# Substitutions in a nanobody against a GIY-YIG domain protein

Our target is a GIY-YIG domain-containing protein from Prevotellaceae, possibly just one domain of it: MIQVFANMKRPVGLRRIILQQNQQTANMKKNCWVYILKNKTGEFIIGFSLDMDKKFTEISTRKEKLYYLRPFEEPFDGLAHKHLLDSLSQETISFLVQRNREQTEIYKEVFQKTQ

Our starting binder is a nanobody of 123 residues: QVQLQESGGGLVQAGGSLRLSCTTSGRTSSIQVISWFRQAPGEEREFVGAIMVEYDLTDYADSVKGRFTISRDNAKNTFYLQMNSLKTEDTAVYYCAAQRGYRGRQPEYYDYWGQGTQVTVSS

Predicted complex (target, then binder):
Amino acid sequence: MIQVFANMKRPVGLRRIILQQNQQTANMKKNCWVYILKNKTGEFIIGFSLDMDKKFTEISTRKEKLYYLRPFEEPFDGLAHKHLLDSLSQETISFLVQRNREQTEIYKEVFQKTQ
Amino acid sequence: QVQLQESGGGLVQAGGSLRLSCTTSGRTSSIQVISWFRQAPGEEREFVGAIMVEYDLTDYADSVKGRFTISRDNAKNTFYLQMNSLKTEDTAVYYCAAQRGYRGRQPEYYDYWGQGTQVTVSS
């Protein structure tokens, strides 16, 4: 059973925690991802990526803010999710972004270099 | 306004191969997924496989995995269904279909359909 042991508040050896986190990070990077950015006029833009590690670097280089991240193991499911989000109003997207803020920050750690 | 046209159907012996083509025209920039379906007499349309246009990523029905391959020609608006190791059960009218925004495999989600091409596999 693969679990995020750091979130379960159990004492485990540091080396084992680091190894498990690295394996989970590598597995998560293999997913496809649906993400949300804002353009310069303040509109939310929905994106889909099969290489979110590369996309995250591009977003950071352009100094764009990442508002939403969601992984999918099956790419066609991610594409359907992107289409659903594309059909929503900007107001509904704003509400979704706010509800998912904490989870999005957790997913950003998958792609951040600082550990 | 997207038009789809299948070609390449015909008669082939069991164990043989056939390649179908689906040529797209019109406002194709909005198409996210191209799929192949087939329909035998008296049956409902059956999903065969799909390709994500932007990524060339494919998926297939279990009944054809390992035997059928979807590909495309970047120089043309043409998608192919390569059918190998054909069986008599593969006999059907084959359709290509397109979704602008992908919602799933169900036929009712597809916005555009070709007219179909007959594939007949003889024993």

Residues are numbered sequentially along each chain, with no antibody numbering scheme. Every structure and outcome here comes from computation, and none from a measurement at the bench.

Let's look at the site. A target helix presents Pro75, Phe76, Leu79, Ala80 and His83, while a strand contributes Phe48 and a loop Leu50. Together they make a largely hydrophobic surface.

From the nanobody's CDR1, Gln32 meets target Leu79 and Val33 meets target Phe76. In CDR2, Ala50 and Asp59 also touch Phe76, Met52 spans strand and helix, Tyr55 lies against target Phe48 and Leu50, and Leu57 rests on target Pro75. CDR3 lays Tyr102 along the helix and Arg103 against target His83.

We compare each variant with the template, meaning the best design so far, and a substitution is carried forward only if it improves on that template.

## Val33 to Ile

We begin in CDR1 with Val33 to Ile, which is predicted to destabilize the complex. Valine sits against target Phe76, whereas with isoleucine the nanobody cannot be placed reliably. Both side chains are branched and hydrophobic, so the fit may be sensitive to even one extra carbon. The starting design remains our template.

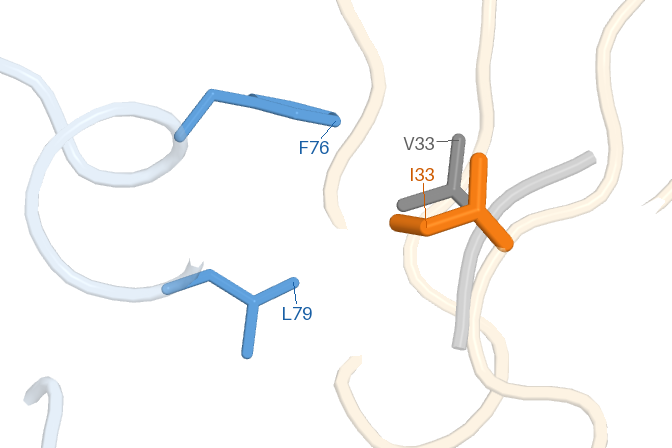
Binder Val33 to Ile, with the old side chain in gray, the new one in orange, and target Phe76 and Leu79 in blue. In every panel, a dashed line is a polar contact in that particular model; the description keeps to bonds found in a majority of the models.

## Tyr102 to Arg

In CDR3, changing Tyr102 to Arg is predicted to destabilize the complex severely. The tyrosine covers target Phe76, Leu79 and Ala80, and the variant has no dependable binding geometry. A flexible, charged side chain is plausibly a poor replacement for a ring on this nonpolar patch, and we keep tyrosine.

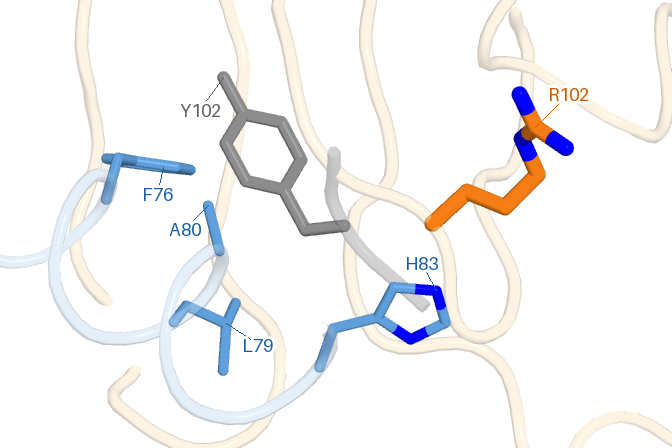
Binder Tyr102 to Arg, laid onto the template's pose beside target Phe76, Leu79, Ala80 and His83.

## Tyr102 to Thr

Tyr102 to Thr also brings a large predicted destabilization. The modelled arrangement is too uncertain to show new contacts, but threonine is probably too short to cover the stretch of target helix from Phe76 to Ala80. The template is unchanged.

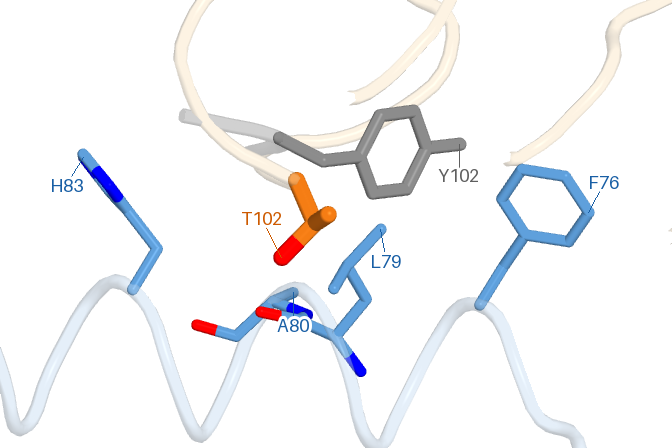
Binder Tyr102 to Thr, superimposed on the template's pose, with target Phe76, Leu79, Ala80 and His83.

## Thr58 to Tyr

Moving to CDR2, Thr58 to Tyr is predicted to destabilize the complex. Threonine only grazes target Phe76, yet with tyrosine the nanobody's placement becomes uncertain. So marginal a contact does not explain the result. Threonine stays.

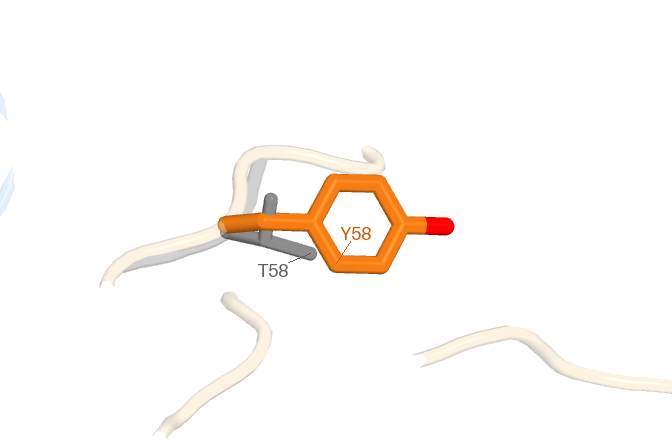
Binder Thr58 to Tyr, with no target residue close enough to be drawn.

## Leu57 to Phe

Next door, Leu57 to Phe is predicted to stabilize the complex greatly. Leucine rests on target Pro75, and phenylalanine keeps that contact while reaching target Leu50 and Phe76. The broad ring seems to bridge the target's loop and helix, burying more nonpolar surface. Elsewhere, binder Gln32 loses its packing against target Leu79, but on balance this variant becomes our template.

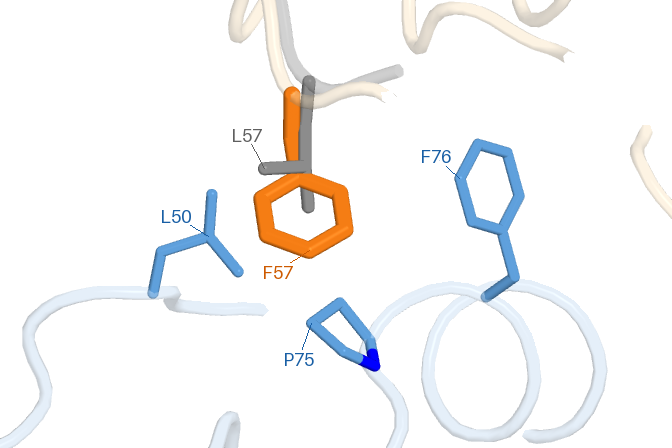
Binder Leu57 to Phe, shown with target Leu50, Pro75 and Phe76.

## Tyr102 to Phe

With Phe57 in place, Tyr102 to Phe strongly destabilizes the predicted complex. This substitution removes only a hydroxyl from the ring that lies on target Phe76, Leu79 and Ala80, yet no trustworthy arrangement emerges. We can infer that the hydroxyl matters, although the contacts do not tell us why. We retain tyrosine.

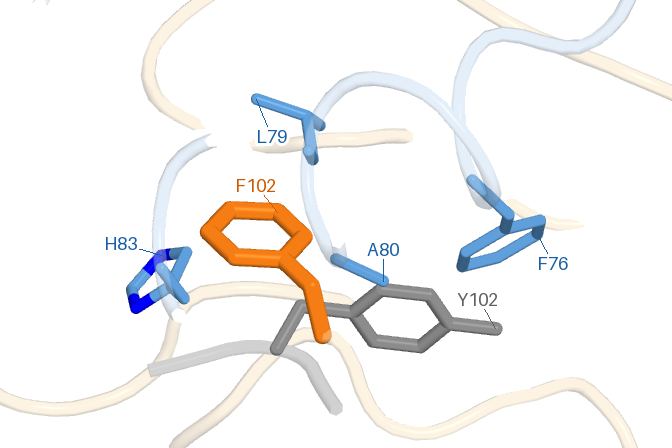
Binder Tyr102 to Phe, near target Phe76, Leu79, Ala80 and His83.

## Met52 to Phe

For Met52 to Phe, in CDR2, the prediction is a much less stable complex. Methionine fits among target Phe48, Pro75, Phe76 and Leu79, while the variant cannot be positioned with confidence. A rigid ring may be too bulky for a space that a flexible chain can occupy. The template stands.

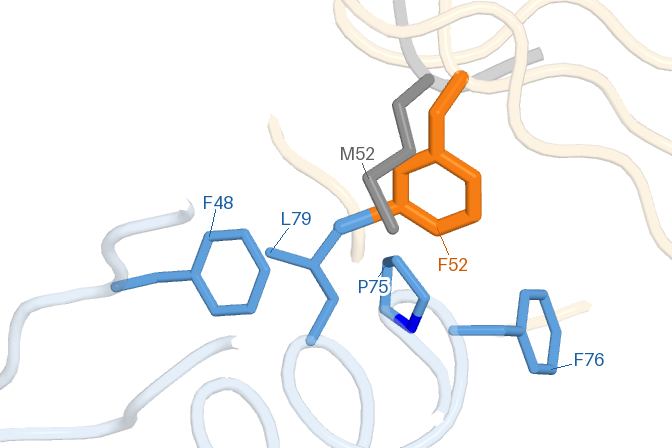
Binder Met52 to Phe, among target Phe48, Pro75, Phe76 and Leu79.

## Gly101 to Glu

Back in CDR3, Gly101 to Glu is predicted to destabilize the complex sharply. Glycine just brushes target His83, and glutamate leaves the binding mode unresolved. The loop may need glycine's backbone freedom, or it may not accommodate an acidic side chain here. Glycine remains.

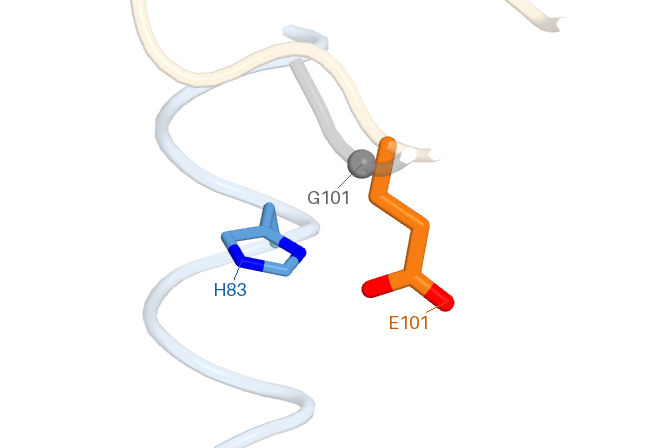
Binder Gly101 to Glu, beside target His83.

## Val33 to Tyr

Replacing Val33 with Tyr causes a large loss of predicted stability. Valine's contact with target Phe76 gives way to a complex too uncertain to interpret. As with isoleucine, we may be putting more into this CDR1 position than it can hold, and the substitution is dropped.

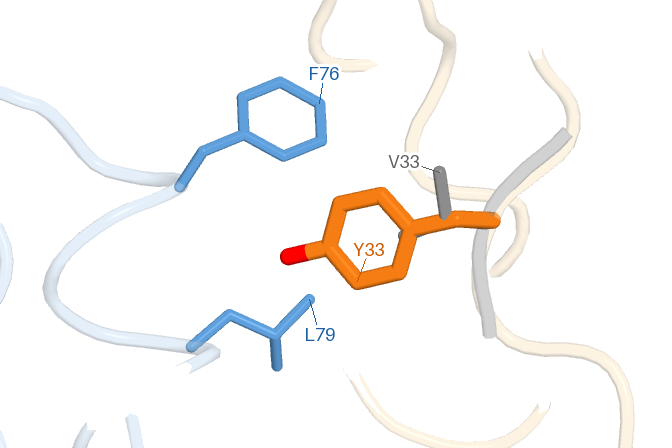
Binder Val33 to Tyr, laid onto the template's pose, with target Phe76 and Leu79.

## Tyr102 to Leu

Tyr102 to Leu is expected to destabilize the complex heavily. In principle leucine suits the nonpolar target residues under the tyrosine, Phe76, Leu79 and Ala80, but the variant finds no convincing placement. Hydrophobic character alone appears insufficient, so the template keeps its tyrosine.

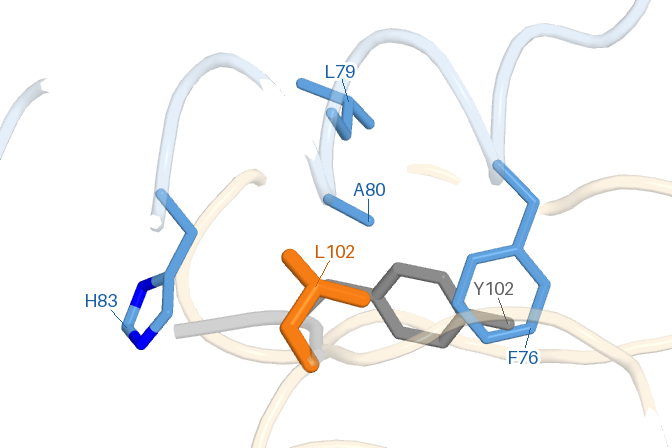
Binder Tyr102 to Leu, shown with target Phe76, Leu79, Ala80 and His83.

## Val33 to Gly

When Val33 goes to Gly, the complex is predicted to be far less stable. No side chain remains to meet target Phe76, and the nanobody's position is in doubt. With both smaller and larger residues faring worse, valine looks like a close match for the space, and we keep it.

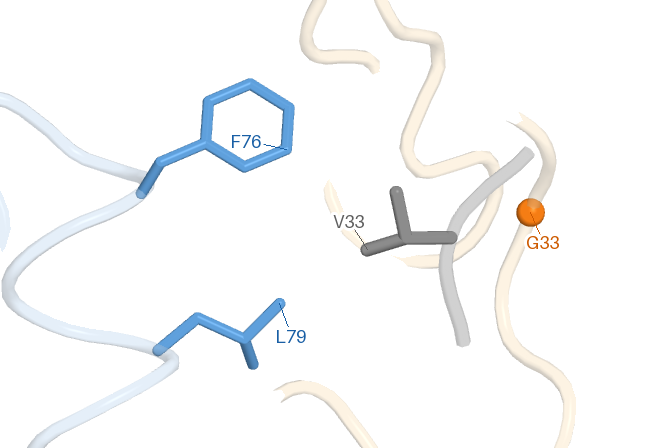
Binder Val33 to Gly, superimposed on the template's pose near target Phe76 and Leu79.

## Met52 to Ser

Met52 to Ser is predicted to stabilize the complex. Serine gives up methionine's packing on target Phe48, Pro75, Phe76 and Leu79, retaining only a faint touch on the latter two. But look at binder Phe57, which now reaches target Phe48 and Leu79 as well. A reasonable reading is that a small residue at 52 lets that ring settle further into the site, which also fits the poor result with bulky Phe52. Our template now carries Ser52 and Phe57.

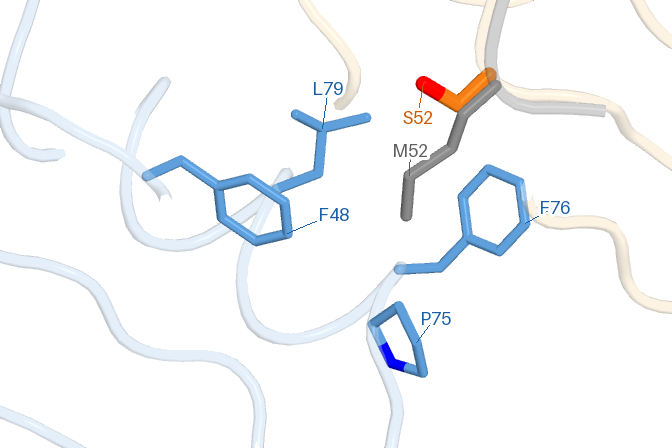
Binder Met52 to Ser, with target Phe48, Pro75, Phe76 and Leu79.

## Asp56 to Gly

Asp56 to Gly leaves the predicted stability essentially unchanged. Neither residue makes a persistent contact with the target from this CDR2 position, which may be why removing the charge matters so little. With nothing gained, the template keeps aspartate.

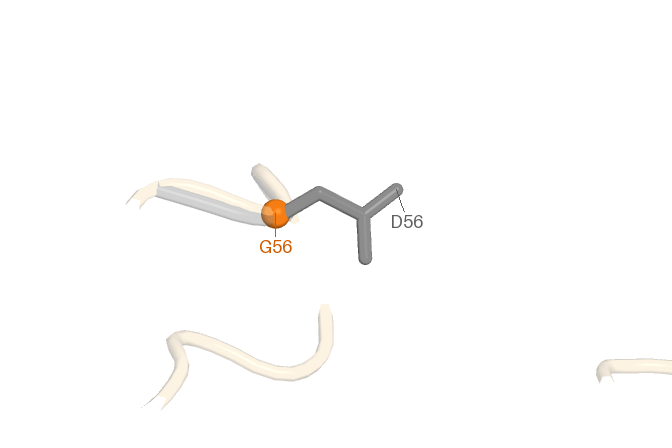
Binder Asp56 to Gly, with no target residue near enough to appear.

## Phe57 to Leu

Returning Phe57 to Leu, now alongside Ser52, is predicted to destabilize the complex. Leucine holds on to target Phe48, Leu50 and Pro75 but loses Phe76 and Leu79. Binder Tyr55 picks up a contact with target Leu79, apparently without making up the difference. The ring is thus favored with either methionine or serine at 52, and it stays.

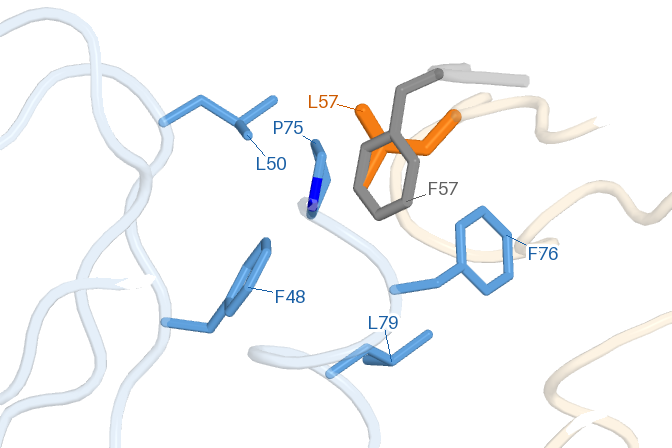
Binder Phe57 to Leu, among target Phe48, Leu50, Pro75, Phe76 and Leu79.

## Tyr55 to Arg

Still in CDR2, a large destabilization is predicted for Tyr55 to Arg. Both residues lie against target Phe48 and form a hydrogen bond to its backbone, but arginine lacks tyrosine's contact with target Leu50. Keeping the hydrogen bond is evidently not enough, and the ring probably covers this hydrophobic spot better than a charged chain does. We keep Tyr55.

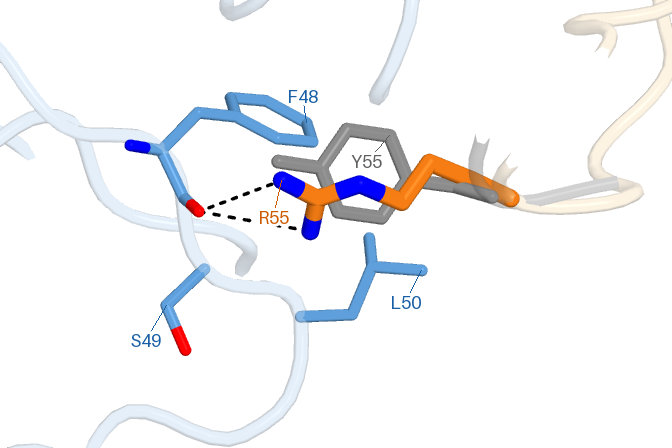
Binder Tyr55 to Arg, beside target Phe48, Ser49 and Leu50.

## Gln32 to Trp

In CDR1, Gln32 to Trp stabilizes the modelled complex. In the template, glutamine hardly reaches target Leu79, whereas tryptophan lies across Leu79, Lys82 and His83. The backbone of binder Tyr102 also gains a hydrogen bond to target His83. The wide indole ring likely helps by covering more of the helix, and perhaps by steadying that histidine. Trp32 joins the template.

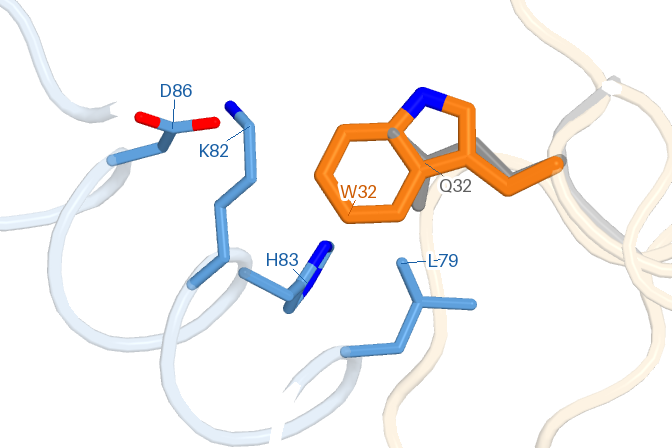
Binder Gln32 to Trp, with target Leu79, Lys82, His83 and Asp86.

## Gly101 to Asp

Gly101 to Asp is predicted to destabilize the complex greatly. Aspartate presses against target His83, which glycine only skims, but binder Arg103 loses its contact with that histidine and binder Trp32 loses target Lys82. The added side chain seems to disturb its neighbors, in keeping with the poor result for glutamate. Glycine is retained.

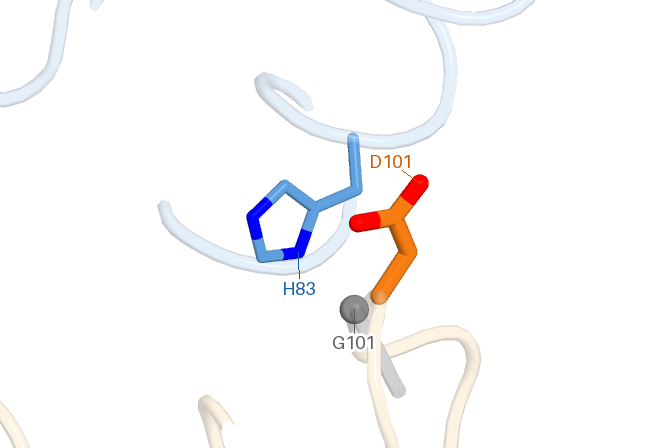
Binder Gly101 to Asp, next to target His83.

## Gln32 to Trp, Met52 to Ser and Leu57 to Phe together

The best design in the series carries these three substitutions: QVQLQESGGGLVQAGGSLRLSCTTSGRTSSIWVISWFRQAPGEEREFVGAISVEYDFTDYADSVKGRFTISRDNAKNTFYLQMNSLKTEDTAVYYCAAQRGYRGRQPEYYDYWGQGTQVTVSS

Its complex is predicted to be far more stable than that of the starting design, and its interface is modelled with confidence.

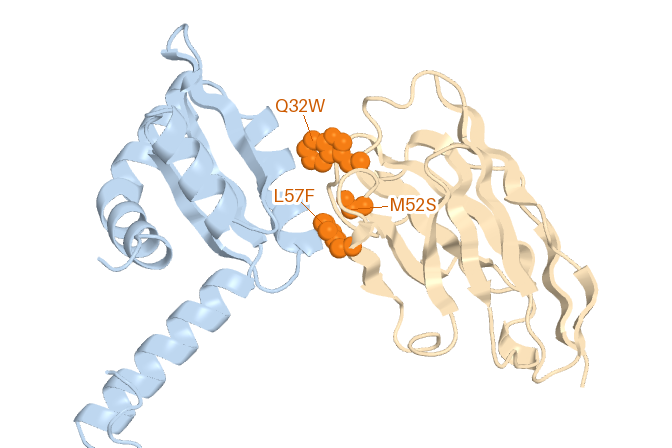
The whole final complex, with the target in pale blue, the binder in pale orange, and the side chains of binder Trp32, Ser52 and Phe57 as orange spheres.

## What this target wants from a binder

So what should you take away? The predictions favor aromatic side chains spread over the target's hydrophobic face. Binder Phe57 links target Phe48 and Leu50 to the helix, and binder Tyr55 combines packing with a hydrogen bond to the target backbone. Along the helix, binder Tyr102 covers target Phe76, Leu79 and Ala80, while binder Trp32 extends the interface to target Lys82 and His83.

Around those rings, the predictions favor small binder residues: valine at 33 against target Phe76, serine at 52, apparently making room for Phe57, and glycine at 101. Binder Ala50, Asp59 and Arg103 also touch the target, but no variant tests them.

As for what to avoid, the computed outcomes argue against an aromatic ring at binder position 52, tyrosine at 58, acidic residues at 101, arginine at 55, leucine at 57, and either growing or shrinking Val33. At 102, even phenylalanine cannot stand in for tyrosine. Added bulk is favored where it can reach more of the target's surface without crowding the binder's other side chains.